# A helical minibinder against ribosomal protein uL23

The target is the large ribosomal subunit protein uL23 from the Asgard group, or possibly one domain of it.

Target sequence: MRDPNLIVLGPVVTEASLDAVDNENKLTFFVARDANKNTIKWAVETLYDVVVEKVNTLILPDGRKKAFVRLAPEYSAADVATQLGIF

Starting design, 72 residues: SRIENVKRVEELFDELIPLMKKHEGDPKKRMVLNFLEELKEVFDKNPKKARLVRIILMLLEKIKPNVKKELQ

Folding the sequences together gives this model.
Amino acid sequence: MRDPNLIVLGPVVTEASLDAVDNENKLTFFVARDANKNTIKWAVETLYDVVVEKVNTLILPDGRKKAFVRLAPEYSAADVATQLGIF
Amino acid sequence: SRIENVKRVEELFDELIPLMKKHEGDPKKRMVLNFLEELKEVFDKNPKKARLVRIILMLLEKIKPNVKKELQ
């Protein structure tokens, strides 16, 4: 039940999420609906070998859950974003 | 300039998307293709937003060397 690939389902790629990469050091993901903030933090840290500073979530009208994941300053959201589909 | 950045972004998409399509049977390379196609969709809808174009350009320039490494 602790497979991080079942928690972090994929990146959200929009104008707003891309702006947040540059402005807020923040990645946006679709995540499992039943995942809480601590589970999401753990999953992102495990998948990308980073430290997460803060997680916020919301449920979209279509029922999907988004997570907004701010990385610790030692890590670059832009660098992680380029890894999302490659490694 | 914004015009130069737009042209460079277009060049990178024209180079990278067809290249990754040749390898889309590989799950990892398919994920890269999906990310590139989603970036292109945002770019195509917003080509006049200079800051957004700059962010997309930055990401594409970081992706390009990784794509070349993946393909050997």

All structures and effects described here come from computation, not from experiment. Target residues are always identified as such, and all others belong to the binder.

The starting design lays its second and third helices across the target. Phe35, Glu38 and Val42 cover target Val13, while Leu39, Val42, Leu52, Ile55 and Ile56 surround target Leu18. Met58, Leu59 and Ile63 follow the target helix bearing Ala78 and Thr82, and Met31 and Val32 meet target Gly85. Lys49, Arg51 and Lys62 pair with acidic target side chains.

Each candidate is made from, and compared with, the baseline: the best design so far.

## 1. Val42→His, Arg51→His, Ile63→Tyr

Val42 nestles against target Val13, Thr14, Glu15 and Leu18. Arg51 engages target Asp19, Asp22 and Asn23, and Ile63 touches target Thr82. Together the changes are predicted to make the design bind far worse. No reliable pose emerges, perhaps because rings fit these sites poorly, though no single change can be blamed.

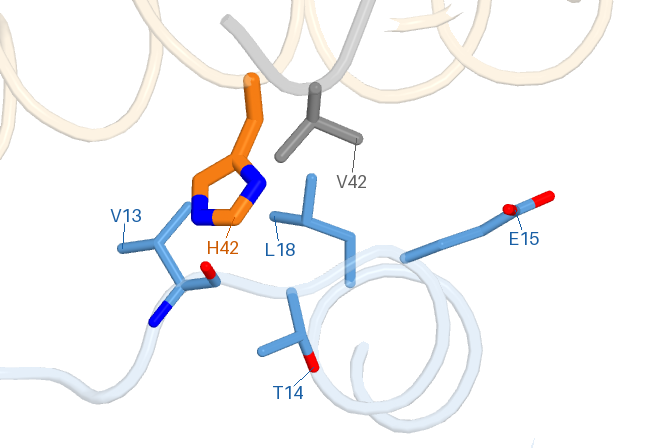
Val42→His beside target Val13, Thr14, Glu15 and Leu18, with the old side chain gray, the new one orange and target residues blue. Throughout, dashed lines are the polar contacts of just the one model drawn; the description keeps to bonds found in a majority of the models.

## 2. Lys62→Tyr

Lys62, in helix 3, forms a salt bridge with target Asp79 and rests on target Thr82. When tyrosine replaces it, predicted binding is greatly weakened. The ring still touches target Thr82 but supplies no positive charge, and Val32, Leu59 and Ile63 lose packing. The ion pair probably steadies this end of the interface.

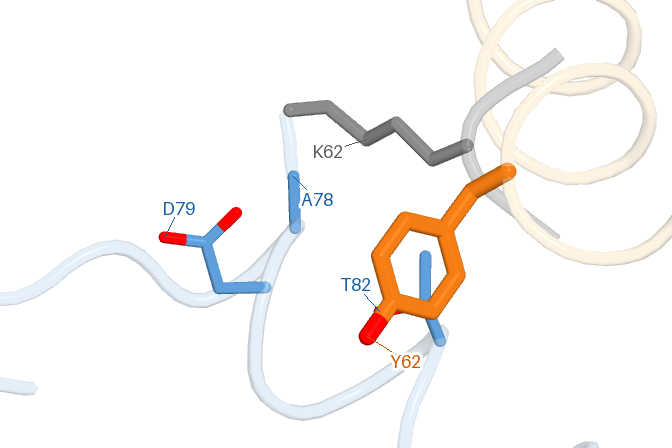
Lys62→Tyr with target Ala78, Asp79 and Thr82.

## 3. Val42→Arg

Val42, in helix 2, sits where the target's Val13 loop joins the Leu18 helix. The computed consequence of arginine here is much weaker binding. The binder cannot be placed with confidence, suggesting that a long, charged side chain does not fit this niche.

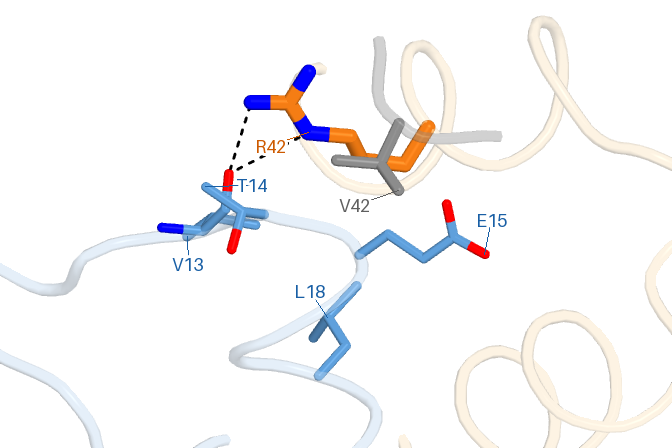
Val42→Arg with target Val13, Thr14, Glu15 and Leu18.

## 4. Leu39→Pro

Leu39 reaches from helix 2 to target Leu18. Of the baseline and the proline variant, the better predicted binder is the baseline, by far. The variant's pose is uncertain. Proline lacks the backbone hydrogen that a helix needs, so it probably distorts helix 2.

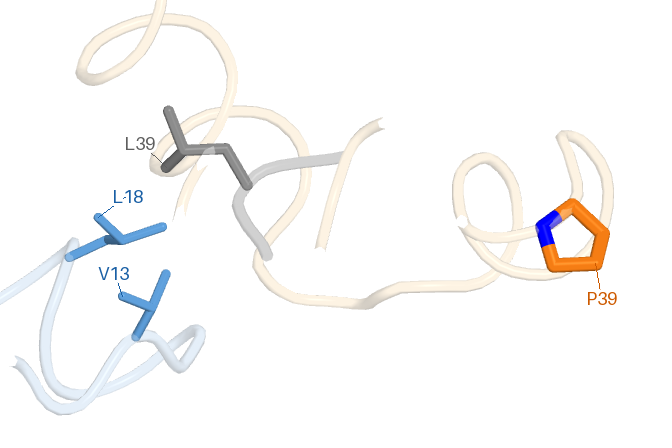
Leu39→Pro laid onto the earlier pose, with target Val13 and Leu18.

## 5. Met31→Asn, Arg51→Lys, Glu70→Ala

Met31 touches target Gly85, Arg51 pairs with target Asp19 and Asp22, and Glu70 has no steady partner. These changes make the design bind better in the prediction, and the candidate becomes the baseline.

Asn31 stays against target Gly85, Lys51 keeps only a hydrogen bond to target Asn23, and Ala70 grazes target Ile86. With salt bridges lost, the contacts do not explain the gain.

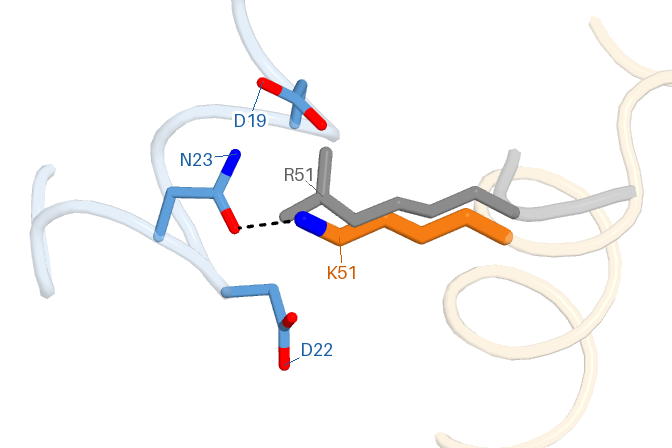
Arg51→Lys with target Asp19, Asp22 and Asn23.

## 6. Glu4→Ala, Glu38→Gly, Lys45→Pro

Glu38 lies against target Val13, whereas Glu4 and Lys45 make no lasting contact. With these changes in the baseline, modelled binding is weakened. Gly38 scarcely reaches target Val13, and the other positions remain free. Lost packing may contribute, as may the tendency of glycine and proline to destabilize a helix.

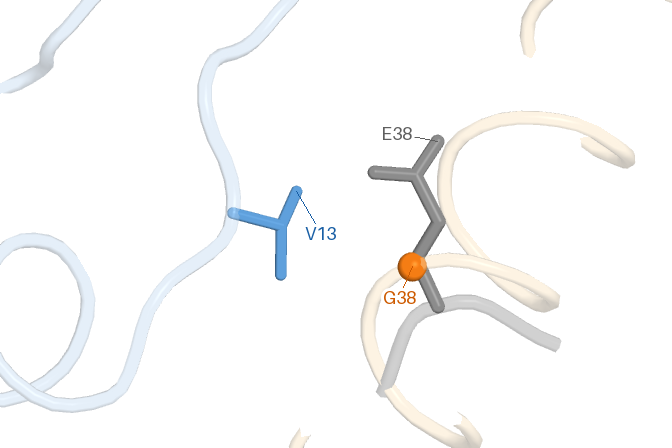
Glu38→Gly with target Val13.

## 7. Asn31→Ser, Met58→Leu, Val67→Phe

Asn31 meets target Gly85, Met58 covers target Ala78, and Val67 has no regular contact. The predicted result is greatly weakened binding. Ser31 only brushes target Leu84 and Phe87, Leu58 hardly reaches target Ala78, and Phe67 finds no partner. Ile55 also leaves target Leu18, suggesting a general loosening.

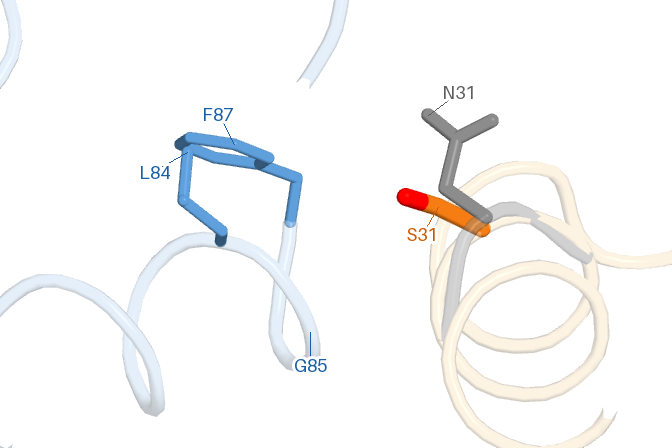
Asn31→Ser with target Leu84, Gly85 and Phe87.

## 8. His23→Arg

His23, in helix 1, makes no steady contact with the target. Between baseline and variant, the baseline is expected to bind far better. The variant has no dependable pose. Interface contacts offer no explanation, although an effect on the binder's own fold is possible.

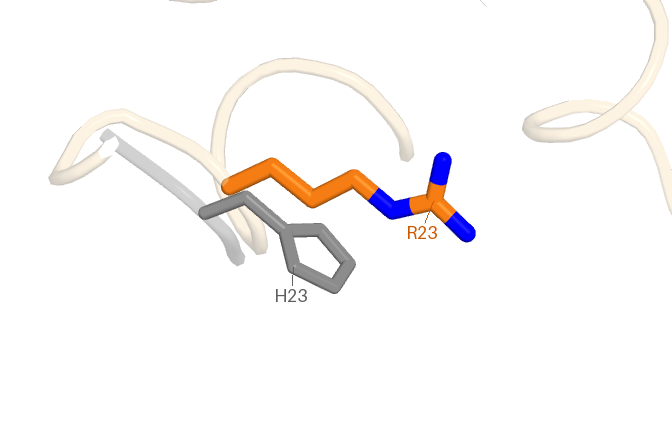
His23→Arg laid onto the earlier pose, with no target residue near enough to draw.

## 9. Asp44→Glu, Lys49→Ser, Leu52→Met

Asp44 has no steady partner, the loop residue Lys49 pairs with target Glu15, and Leu52 touches target Glu15 and Leu18. The changes are computed to make the design bind better, and all are carried forward.

Met52 keeps leucine's partners, while Glu44 and Ser49 stand free. Val32 shifts from target Gly85 and Ile86 to Leu84, and Lys51 loses its bond to target Asn23. Flexible methionine may let the helices settle more comfortably, but its contribution is not isolated.

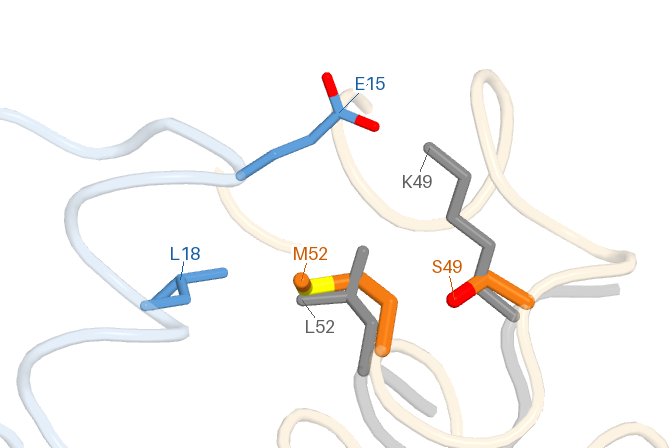
Leu52→Met and Lys49→Ser with target Glu15 and Leu18.

## 10. Pro65→Val

Pro65 lies in helix 3 without a lasting target contact. When valine takes its place, predicted binding is improved, giving a new baseline.

Val65 has no steady contact either, so the benefit is probably indirect: restoring a backbone hydrogen bond may regularize the helix. In this model, nearby Asn66 bonds to the backbone of target Thr82, and Ala70 rests on target Leu84.

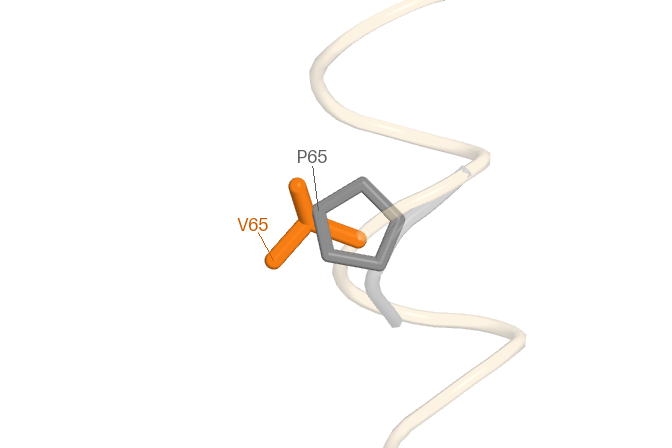
Pro65→Val, with no target residue close enough to show.

## 11. Lys28→Leu, Lys62→Tyr, Ile63→Ser

Lys28 touches target Gly85, Lys62 spans target Ala78, Asp79 and Thr82, and Ile63 meets target Thr82. The modelled consequence is much weaker binding. Tyr62 retains only target Thr82, which Ser63 merely skims, and Leu28 grazes target Ile86. As in candidate 2, the missing salt bridge is a likely contributor.

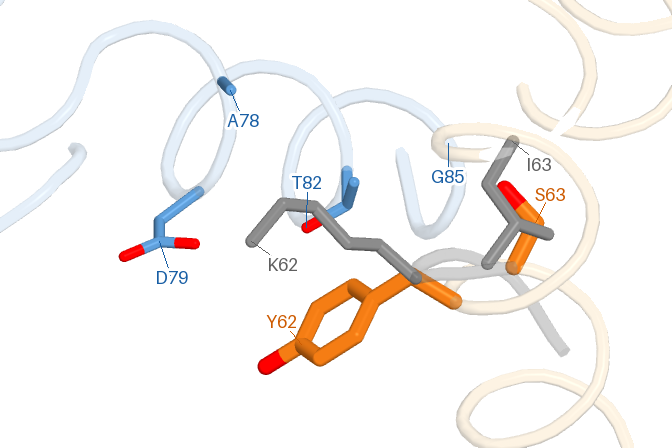
Lys62→Tyr and Ile63→Ser with target Ala78, Asp79, Thr82 and Gly85.

## 12. Lys62→Ala

Lys62 lays its chain over target Ala78 and Thr82 while pairing with target Asp79. Of the two designs, the baseline is by far the better predicted binder. Ala62 touches only target Thr82, and Leu59 and Ile63 lose packing. Since small and large replacements both suffer, the likely cause is the loss of lysine's charge and reach.

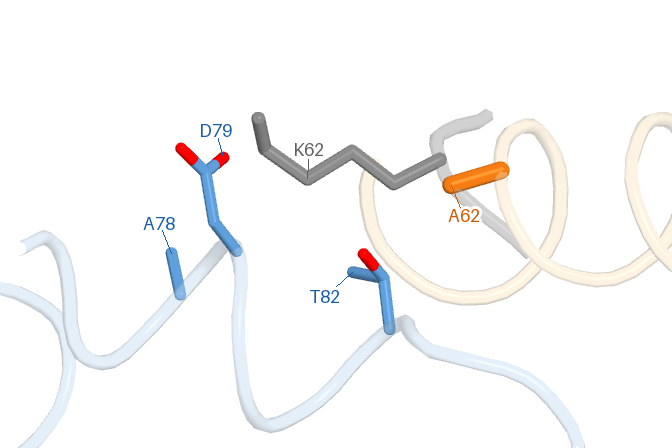
Lys62→Ala with target Ala78, Asp79 and Thr82.

## 13. Asn46→Arg, Ile55→Phe, Met58→Phe

The loop residue Asn46 brushes target Glu15, Ile55 contacts target Leu18 and Asp22, and Met58 covers target Ala78. These changes are expected to make the design bind worse.

Arg46 gains a salt bridge to target Glu15, and Phe55 adds target Val21 and Ala78. However, Phe58 scarcely meets target Ala78, Val42 leaves target Leu18, and Lys51 loses the baseline's bridge to target Asp19. The rings may gain contact by displacing their neighbours.

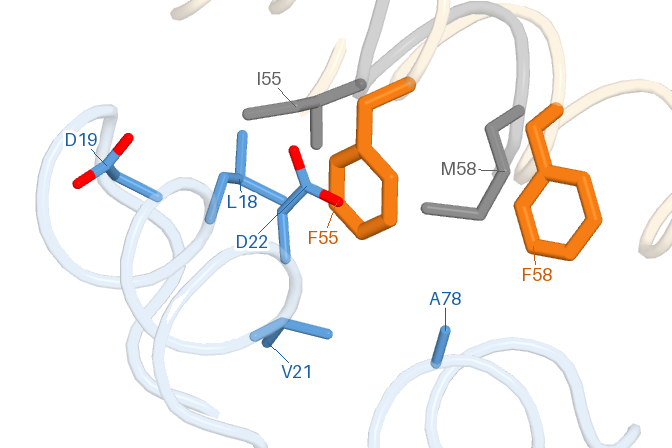
Ile55→Phe and Met58→Phe with target Leu18, Asp19, Val21, Asp22 and Ala78.

## 14. Phe35→Met, Glu38→Asp, Met58→Phe

Phe35 and Glu38 cover target Val13, and Met58 lies on target Ala78. Once the changes are introduced, computed binding falls sharply. Asp38 and Phe58 keep those partners, but Met35 meets target Ala81 instead. Target Val13 gains Leu39 and loses Val42, while Asn31 and Val32 lose packing. Removing the aromatic ring at position 35 may unseat helix 2.

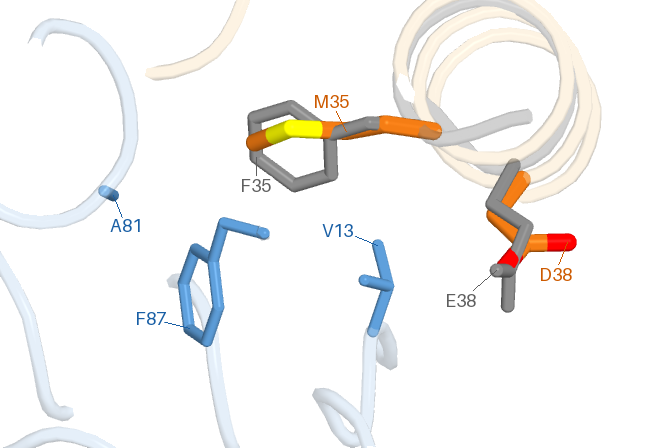
Phe35→Met and Glu38→Asp with target Val13, Ala81 and Phe87.

## 15. Lys28→Arg, Lys62→Gly, Ile63→Phe

Lys28 rests on target Gly85, Lys62 pairs with target Asp79, and Ile63 touches target Thr82. The predicted consequence is weakened binding. Gly62 forfeits the salt bridge, while Phe63 stays on target Thr82. Arg28 lies against target Ile86 and Phe87, bonding to the latter's backbone, which may partly offset the loss.

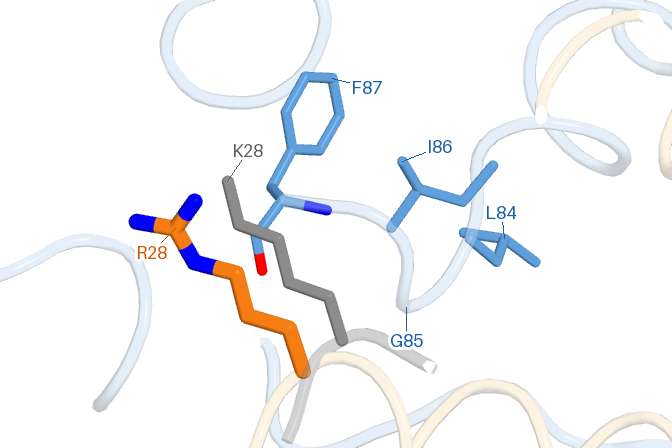
Lys28→Arg with target Leu84, Gly85, Ile86 and Phe87.

## 16. Met52→Asn, Arg54→Tyr, Ile56→Glu

Met52 and Ile56 flank target Leu18, and Arg54 pairs with target Asp22. Of baseline and variant, the baseline is modelled as much the stronger binder. No trustworthy pose remains. Polar groups are costly to bury against leucine, and removing an ion pair probably adds to the penalty.

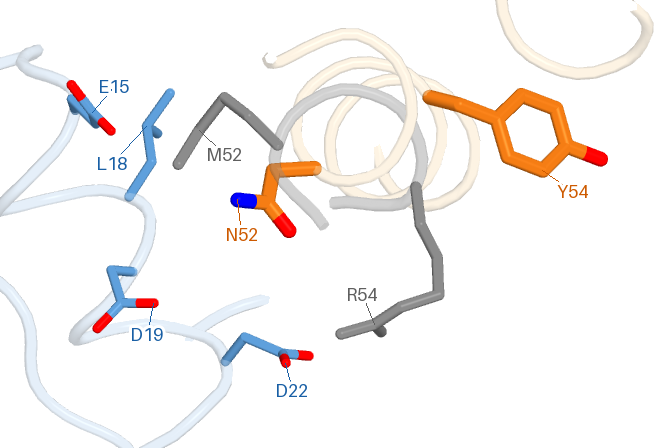
Met52→Asn and Arg54→Tyr laid onto the earlier pose, with target Glu15, Leu18, Asp19 and Asp22.

## 17. Asn31→Trp, Val32→Tyr, Ala70→Tyr

Asn31 bonds to the backbone of target Phe87, while Val32 and Ala70 touch target Leu84. The aromatic replacements are predicted to make the design bind worse. Tyr32 bonds to the backbone of target Thr82, but Trp31 only skims target Ala81 and Ile86, and Tyr70 has no steady partner. The rings seem too bulky to preserve the earlier fit.

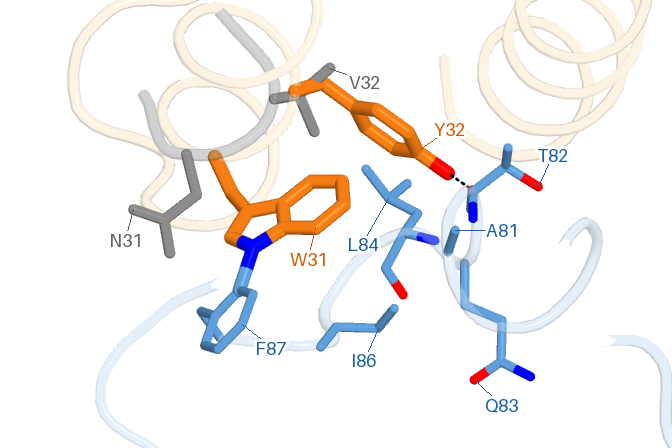
Val32→Tyr and Asn31→Trp with target Ala81, Thr82, Leu84, Ile86 and Phe87.

## 18. Ile55→Ala

Ile55 presses from helix 3 against target Leu18 and Asp22. When alanine is introduced, expected binding is greatly weakened. Ala55 merely grazes target Asp22. Farther away, Asn31 and Val32 lose their partners as Lys28 and Asn66 move onto target Phe87. Isoleucine's hydrophobic bulk apparently helps position the whole binder.

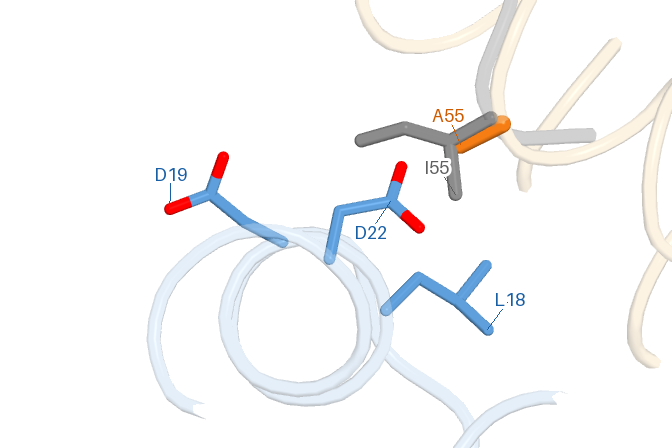
Ile55→Ala with target Leu18, Asp19 and Asp22.

## 19. Leu59→Gln, Asn66→Val, Ala70→Gly

Leu59 covers target Ala78 and Thr82, Asn66 bonds to the latter's backbone, and Ala70 meets target Leu84. The computed result is much weaker binding. Gln59 hydrogen-bonds to target Ala78 and Thr82, Val66 touches target Ile86, and Gly70 disengages. Met58 and Ile63 lose packing too, so the new bonds probably fail to repay lost hydrophobic contact.

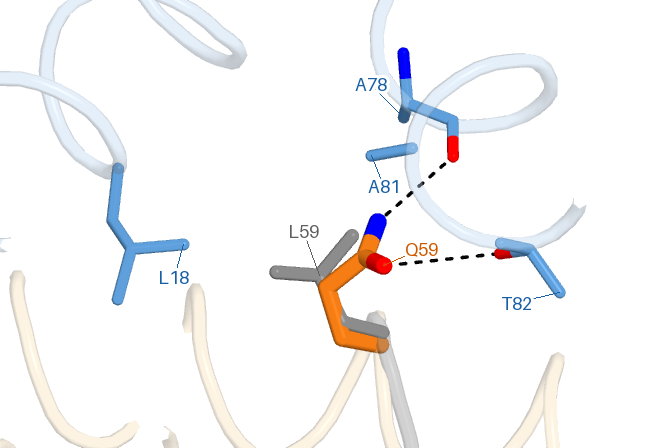
Leu59→Gln with target Leu18, Ala78, Ala81 and Thr82.

## The resulting design and the target's preferences

Candidate 10 is the best overall, combining Met31→Asn, Asp44→Glu, Lys49→Ser, Arg51→Lys, Leu52→Met, Pro65→Val and Glu70→Ala. It is predicted to bind far better than the starting design, with a confidently modelled interface.

Final sequence: SRIENVKRVEELFDELIPLMKKHEGDPKKRNVLNFLEELKEVFEKNPKSAKMVRIILMLLEKIKVNVKKALQ

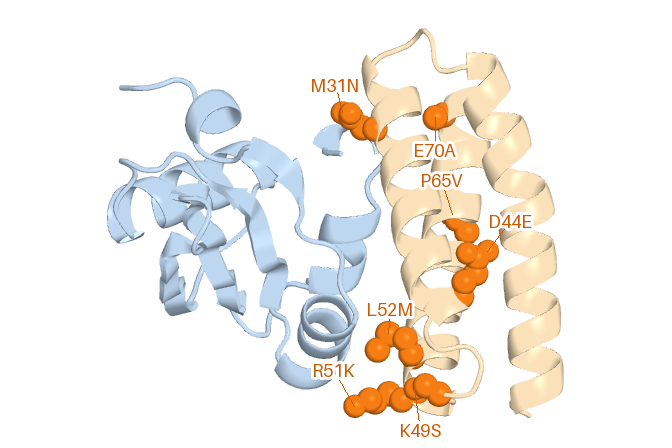
The final complex, with the target pale blue, the binder pale orange and side chains that differ from the start as orange spheres.

The predictions favor a hydrophobic centre over target Val13 and Leu18, formed by aromatic Phe35, compact Val42 and nonpolar Leu39, Met52, Ile55 and Ile56. Met58, Leu59 and Ile63 extend it over target Ala78 and Thr82. At the rim they favor positive charge, most clearly Lys62 opposite target Asp79, with Lys51 and Arg54 facing target Asp19 and Asp22. Modest side chains at positions 31, 32, 66 and 70 appear to suit the target's C-terminal end.

They disfavor proline in the contacting helices, an uncharged residue at position 62, arginine at 42 or 23, and alanine at 55. Combined changes also suggest avoiding polar groups in the hydrophobic centre and extra aromatic bulk, even where these create new contacts.